# Fitting a helical minibinder to a cupin surface

The binder covers a largely hydrophobic patch of β-strands, edged by loops and a few charged side chains, on a cupin domain-containing protein from Gammaproteobacteria.

Target sequence: MTGMGREYWFEEGCWITELSNSDVDPALSVARARVPAGGTTRWHRLHGVVERYLVLEGRGMAEIGDSGPRELIPGDTLLIPAGVAQRIHNPGTDDLVFLALCTLRFTSDCYEDIEPS

Starting 90-residue minibinder: DSEDEAALAAIFIDIILNILRHIVRNRRGEDADDGNGIVIDDEFFDALDAGDGSLADYLRRKLGDKYSAEQWASGLRILRRLVRIVKDLL

In silico complex, binder last:
């Protein structure tokens, strides 16, 4: 059930470990995201997919839509509505680690990079 | 089919994240929870299956009158899976 894949660098700017993401469960995917110290993911949005974070380690500064930064610490959760711009910054000296839960499951087709040139 | 399952998953995920928040905070010793001493492990799921009353009734009261027994069972399987994933990571 928790057949972890190898950790890989995803284009948004973080390391991803897929914990559960397959056609057998199209309704939900779960990934472990790791943002290195000082890192910031690119601005992006997920079409038709609601994403939720649960912070496990470290600190994050998340920006959703046109909101100002919101601090997240371990145990904090965040909901990102489908199609809404998002990014997260790790202001700390340790890794920021969180779960990303997507409903429907994440596939590359939903991902749009919107970082300004 | 997929849209119905996604809606059900979203509802259970909000409840599950609230439970997982407690697990994460309790492992760090940061939350002296006063009445929500829910321990999410195999015993928790056993209590749910045994019809213990306190936790199972809470979850069923919150969700059960809008969903079939099969949908409810599916939501509990999602809960078990996510709790296991989080415990393996912590």
């Amino acid at each position: 059930m928790t057949g972890m894949g190898r950790e890989y660098w995803f284009e948004e700017g973080c390391w991803i470990t897929e914990l559960s993401n397959s056609d057998v469960d199209p309704a939900l995917s779960v990934a472990r995201a790791r943002v290195p110290a000082g890192g910031t993911t690119r601005w992006h949005r997920l079409h038709g997919v609601v994403e939720r974070y649960l912070v496990l380690e470290g600190r994050g500064m998340a920006e959703i839509g046109d909101s100002g930064p919101r601090e997240l610490i371990p145990g904090d959760t965040l909901l990102i509505p489908a199609g809404v711009a998002q990014r997260i910054h790790n202001p700390g000296t340790d890794d920021l680690v969180f779960l990303a839960l997507c409903t429907l499951r994440f596939t590359s087709d939903c991902y749009e990079d919107i970082e300004p040139s | 089919d997929s849209e119905d399952e996604a809606a059900l998953a979203a509802i259970f995920i909000d409840i599950i994240l609230n439970i997982l928040r407690h697990i994460v905070r309790n492992r760090r010793g940061e939350d002296a929870d006063d009445g929500n001493g829910i321990v999410i492990d195999d015993e928790f799921f056993d209590a749910l299956d045994a019809g213990d009353g306190s936790l199972a009734d809470y979850l069923r009261r919150k969700l059960g009158d809008k969903y079939s027994a099969e949908q409810w069972a599916s939501g509990l399987r999602i809960l078990r899976r996510l709790v296991r994933i989080v415990k393996d990571l912590l």

The binder's helix 1 runs from target Leu28 and Arg52, across Leu54, to Pro74, Gly75 and Asp76. Its helix 4 covers target Leu19, Val30 and Leu101. All structures and binding effects here are computed predictions, not experimental measurements. Each trial modifies the parent sequence, meaning the best design so far.

## Trial 1: S2F

The predicted effect of S2F on binding is neutral. At the start of helix 1, binder Ser2 only grazes target Pro26 and Leu104. Phenylalanine rests against Pro26, a common partner for aromatic rings, but this peripheral contact seems to add little. Ser2 stays.

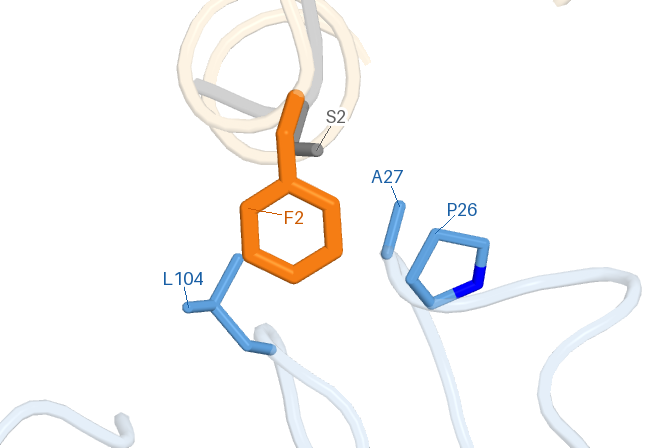
S2F beside target Pro26, Ala27 and Leu104, with the old side chain gray, the new one orange and target residues blue. The close-ups each come from a single predicted structure, whose polar contacts are dashed; the text follows the consensus of the predictions, so the two can differ.

## Trial 2: A9K

With A9K, the binder is expected to hold the target just as strongly. Ala9 in helix 1 brushes target Thr103, whereas lysine lies along target Ala27 and Leu28 and forms a salt bridge with Asp25. The cost of desolvating and ordering a lysine may cancel those gains, and the mutation is dropped.

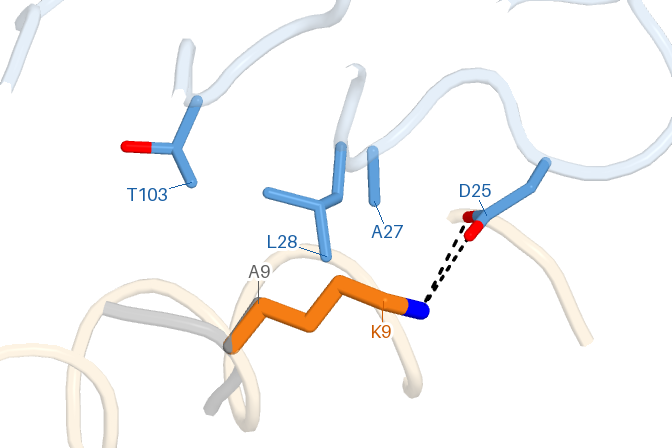
A9K with target Asp25, Ala27, Leu28 and Thr103.

## Trial 3: L20Q

L20Q is predicted to be detrimental to binding. Binder Leu20, in helix 1, sits against target Leu54. The glutamine variant has no reliable bound arrangement to inspect, but a polar amide is plausibly a poor partner for that hydrophobic strand residue. Leucine stays.

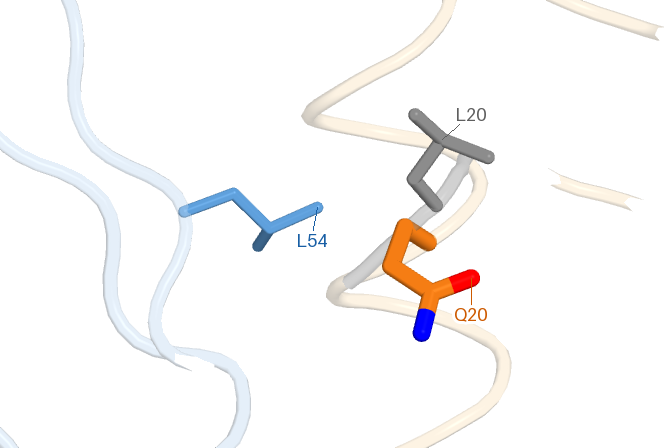
L20Q next to target Leu54.

## Trial 4: L20I

Compared with the parent sequence, the L20I variant ranks lower for predicted binding. It too cannot be placed on the target with confidence. Isoleucine is just as large and nonpolar but branches nearer the backbone, which suggests that the contact with target Leu54 depends on shape as well. Binder Leu20 is retained.

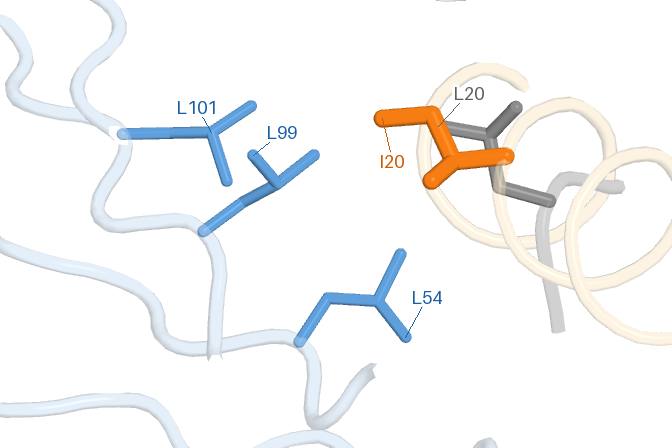
L20I with target Leu54, Leu99 and Leu101.

## Trial 5: I13M

The computed affinity of the I13M variant comes out ahead of the parent sequence. Ile13 in helix 1 touches target Leu28 and Arg52; methionine keeps only Arg52, while farther along, binder Arg25 gains a hydrogen bond to the backbone of target Pro74. A flexible, unbranched side chain may let the helix seat more comfortably. I13M is carried forward.

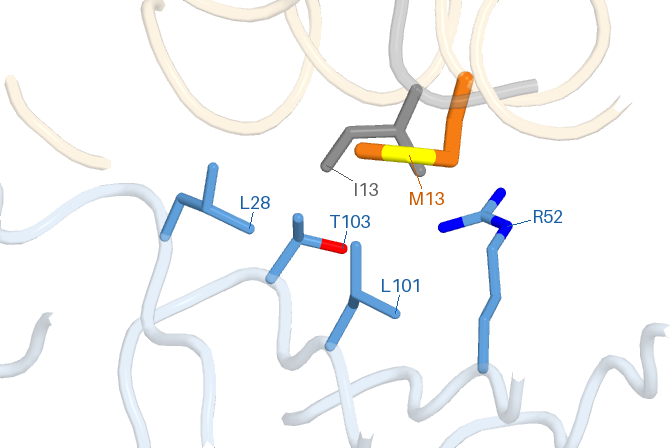
I13M among target Leu28, Arg52, Leu101 and Thr103.

## Trial 6: L20E

Where L20E is made, predicted affinity falls steeply. The leucine that covers target Leu54 is gone, and no convincing complex emerges. Burying a carboxylate there would probably cost more than burying glutamine or isoleucine, consistent with the larger loss. The parent sequence stands.

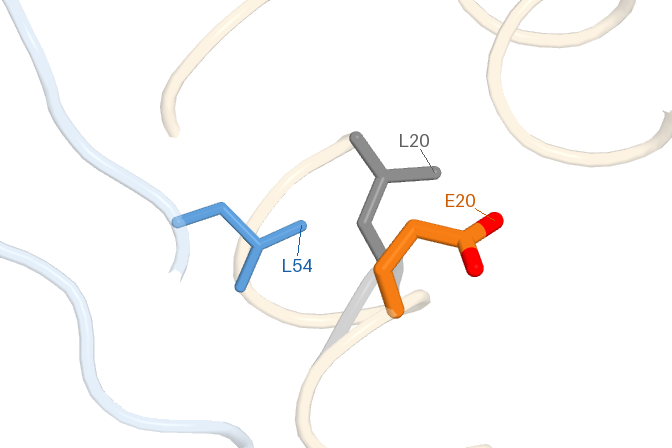
L20E beside target Leu54.

## Trial 7: R25Y and S54A

The modelled effect of R25Y with S54A is detrimental. Tyrosine preserves the hydrogen bond that binder Arg25 makes to the target's Pro74 backbone, but cannot replace its salt bridge with Asp76. Binder position 54, in helix 3, makes no lasting target contact as either residue. The lost charge pair is the likelier cause, though this trial cannot separate the mutations. Neither is kept.

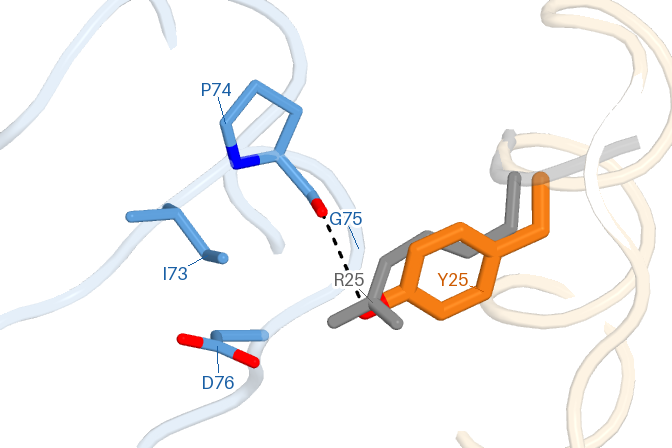
R25Y against target Ile73, Pro74, Gly75 and Asp76.

## Trial 8: I85V and V86T

Given I85V and V86T, the binder is expected to bind less strongly. In helix 4, Val85 keeps isoleucine's contact with target Val30 and adds Leu19, while Thr86 loses valine's light touch on target Leu54 and Leu99. These contacts do not clearly explain the decline, although together the mutations make this face less hydrophobic. Both are set aside.

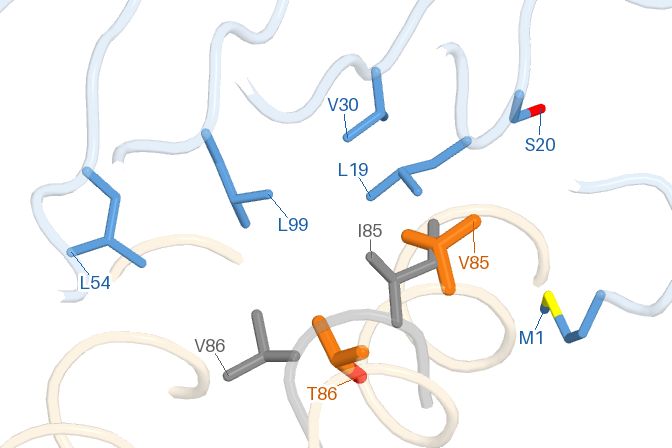
I85V and V86T with target Leu19, Val30, Leu54 and Leu99.

## Trial 9: A9I and V24I

Applied together, A9I and V24I are predicted to benefit binding. In helix 1, Ile9 trades alanine's marginal contact with target Thr103 for packing against Ala27 and Leu28. Binder Ile24 keeps valine's contacts with target Pro74 and Gly75 and extends to Leu54 and Leu56. Fuller hydrophobic coverage probably helps, though neither mutation can be credited alone. Both enter the parent sequence.

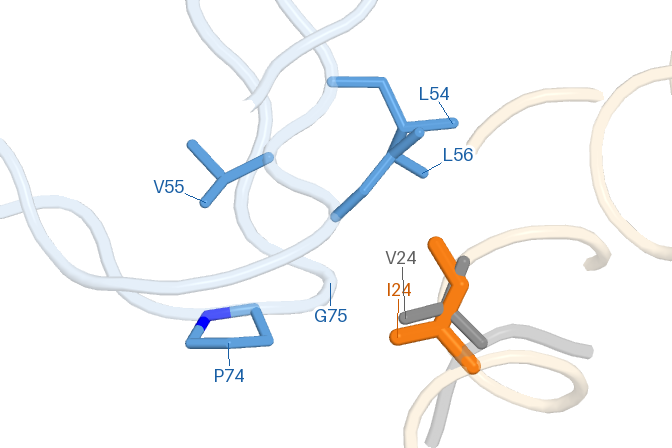
V24I with target Leu54, Val55, Leu56, Pro74 and Gly75.

## Trial 10: R21L

Against the parent sequence, the R21L variant ranks far lower for predicted binding. Binder Arg21 lies over target Gly75 and pairs with Asp76. Leucine touches target Gly75 and Leu54 but forfeits the salt bridge, and its helix 1 neighbours Leu20 and Ile24 lose contact with Leu54. The arginine, which stays, may therefore help position the helix.

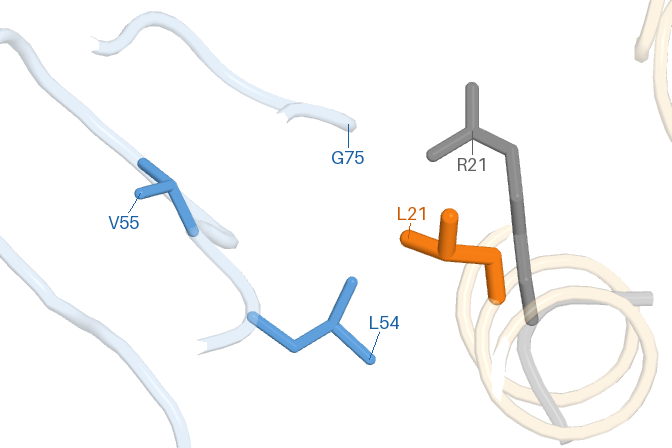
R21L near target Leu54, Val55 and Gly75, with the old binder laid onto the new pose.

## Trial 11: D88E

The modelled affinity of the D88E variant comes out even with the parent sequence. Asp88 in helix 4 has no persistent partner on the target, while the longer glutamate reaches target Met1 and hydrogen bonds to Thr2. Chain ends are often mobile, which may make such contacts worth little. The mutation is not adopted.

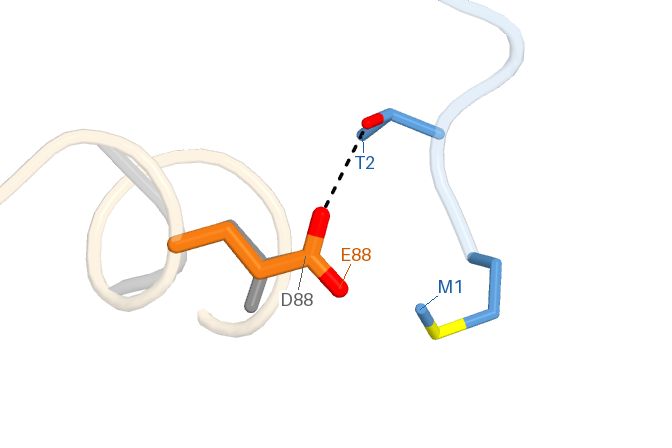
D88E beside target Met1 and Thr2.

## Trial 12: A10L

With A10L, predicted affinity is preserved. Ala10 in helix 1 skims target Arg52, and even leucine makes only glancing contact with Arg52 and Thr103. Elsewhere, binder Arg81 loses a hydrogen bond to target Ser20. The extra bulk apparently finds nothing to fill, and alanine stays.

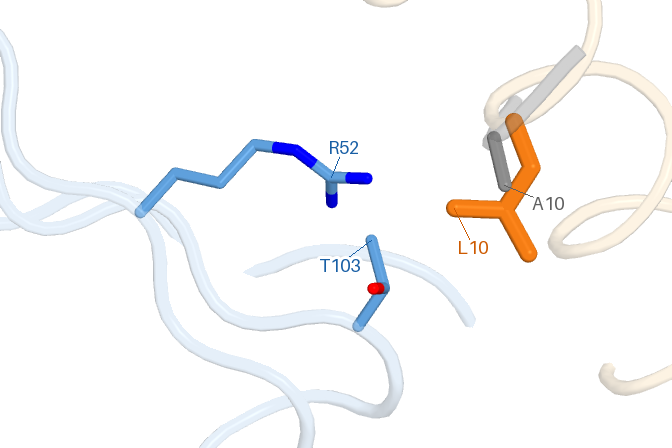
A10L near target Arg52 and Thr103.

## Trial 13: L17S

The computed effect of L17S on binding is strongly detrimental. Leu17, midway along helix 1, rests on target Thr77; serine instead hydrogen bonds to the backbone of target Gly75. Binder Arg25 also loses target Ile73 and its salt bridge with Asp76. Removing the leucine's bulk seems to unsettle the helix beyond what a hydrogen bond can repay, so Leu17 remains.

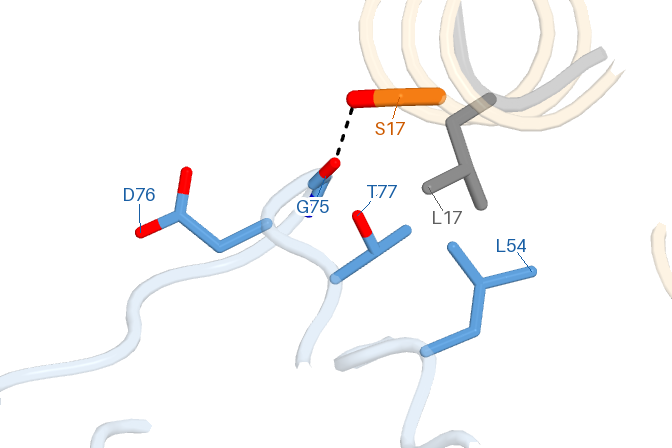
L17S with target Leu54, Gly75, Asp76 and Thr77, the old binder superposed on the new pose.

## Trial 14: I78V

Carrying I78V, the binder is predicted to bind more strongly. Either side chain at this helix 4 position contacts target Leu28, but with valine, binder Leu82 regains a contact with target Val30 that was lost in trial 9. Trimming the side chain may let the helix settle better. I78V joins the parent sequence.

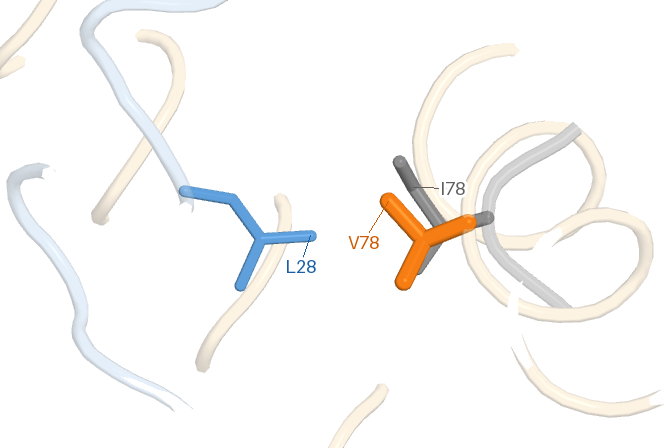
I78V against target Leu28.

## Trial 15: S2P

S2P is predicted to be neutral for binding. In this parent sequence Ser2 already lies against target Pro26, and proline does the same. A helix usually tolerates proline in its first turn, and together with S2F this suggests a permissive position. Serine is kept.

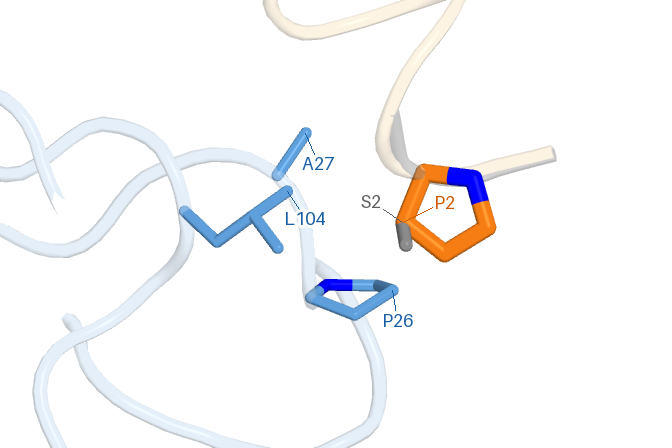
S2P with target Pro26, Ala27 and Leu104.

## Trial 16: R25Y

On its own, R25Y ranks far below the parent sequence for predicted binding. The hydrogen bond to target Pro74 again survives, while the Asp76 salt bridge and Ile73 contact disappear. Binder Arg21 also loses its pairing with Asp76, and binder Ile24 leaves target Pro74 and Gly75. Tyrosine is thus harmful here without S54A, probably because arginine secures this end of helix 1. Arg25 stays.

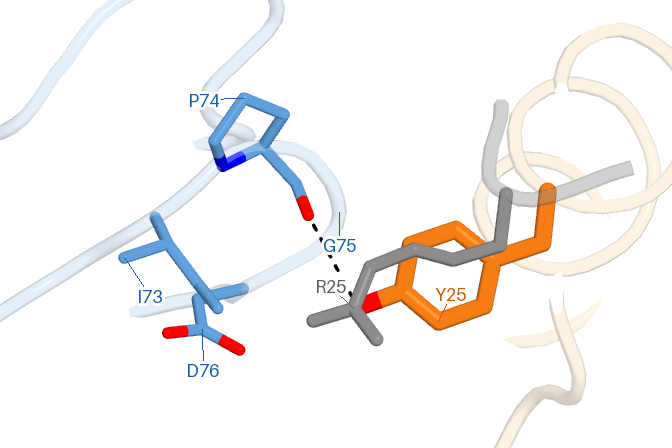
R25Y beside target Ile73, Pro74, Gly75 and Asp76.

## Trial 17: M13K

The predicted affinity of the M13K variant comes out far behind the parent sequence. Binder Met13 leans on target Arg52, whereas the lysine variant yields no trustworthy placement. Unlike methionine or isoleucine, lysine would bring a positive charge up to that arginine, so repulsion is a reasonable inference. Methionine is retained.

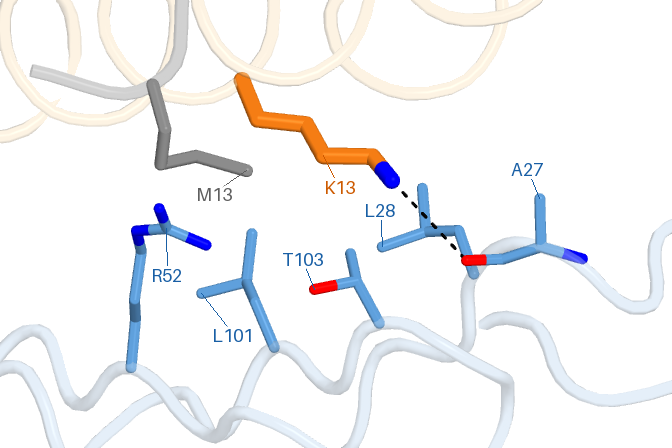
M13K among target Ala27, Leu28, Arg52, Leu101 and Thr103.

## Trial 18: L89I

Where L89I is made, modelled affinity drops. Leu89, at the end of helix 4, spans target Arg32 and Leu56, but isoleucine holds only Leu56. Moving the branch toward the backbone presumably leaves too little bulk at the tip to meet both. Leucine stays.

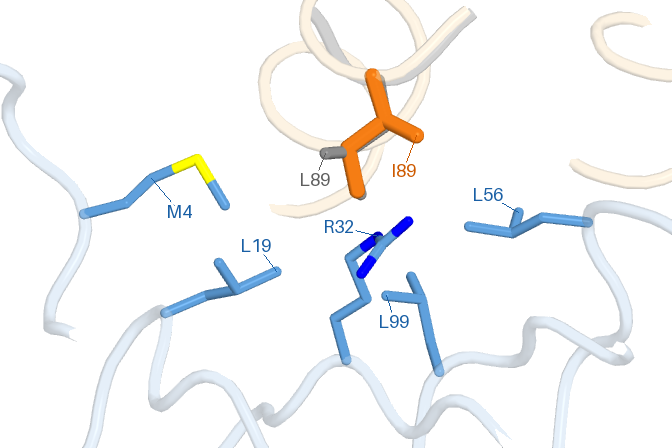
L89I with target Met4, Leu19, Arg32, Leu56 and Leu99.

## Trial 19: E3R and D88E

The combined effect of E3R and D88E is computed to be neutral. In helix 1, binder Glu3 rests against target Leu104, which arginine scarcely meets. Binder Glu88 firms up aspartate's faint contact with target Met1. These peripheral changes may offset each other or simply matter little, and neither is carried forward.

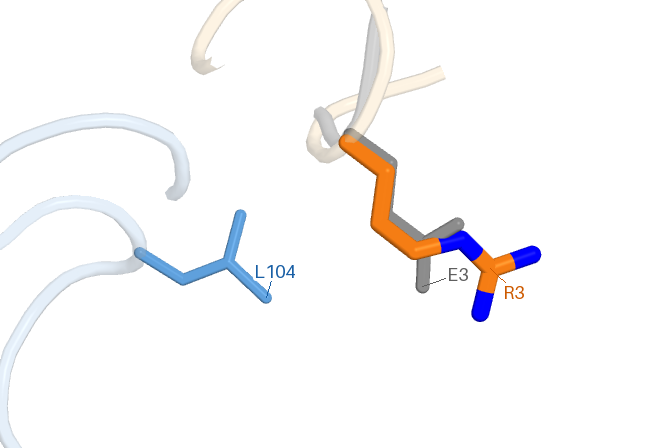
E3R next to target Leu104.

## The final design and what the target wants

The best design carries A9I, I13M, V24I and I78V. It is predicted to bind far better than the start, through a confidently modelled interface.

Final sequence: DSEDEAALIAIFMDIILNILRHIIRNRRGEDADDGNGIVIDDEFFDALDAGDGSLADYLRRKLGDKYSAEQWASGLRVLRRLVRIVKDLL

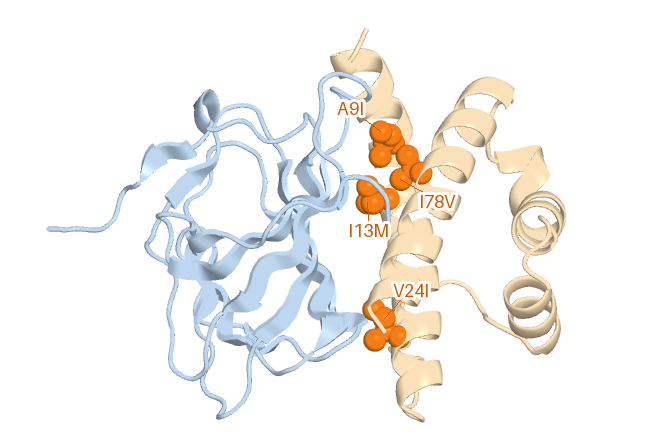
The whole final complex, with the target pale blue, the binder pale orange and side chains that differ from the start as orange spheres.

The predictions favor a hydrophobic ridge along binder helix 1: methionine at 13 against target Arg52, leucine at 17 over target Leu54 and Thr77, and leucine at 20 on Leu54. Isoleucine at 24 extends the ridge to target Leu56 and is favored as a pair with isoleucine at 9. At the ridge's end, the models prefer arginines at binder positions 21 and 25, both paired with target Asp76.

On helix 4, they favor a compact valine at 78 against target Leu28 and leucine at 89 reaching target Arg32 and Leu56. Between these, binder Leu82 and Ile85 cover target Val30 and nearby leucines, and Ile85 with Val86 fares better than the smaller, more polar pair tried.

The predictions argue against polar or charged side chains in the ridge, against giving up either arginine, and against treating isoleucine as equivalent to leucine at 20 or 89. Extra peripheral contacts from binder positions 2 and 88 bring no predicted gain. What the models reward is well-fitted nonpolar packing across the strands, with positive charge directed at target Asp76.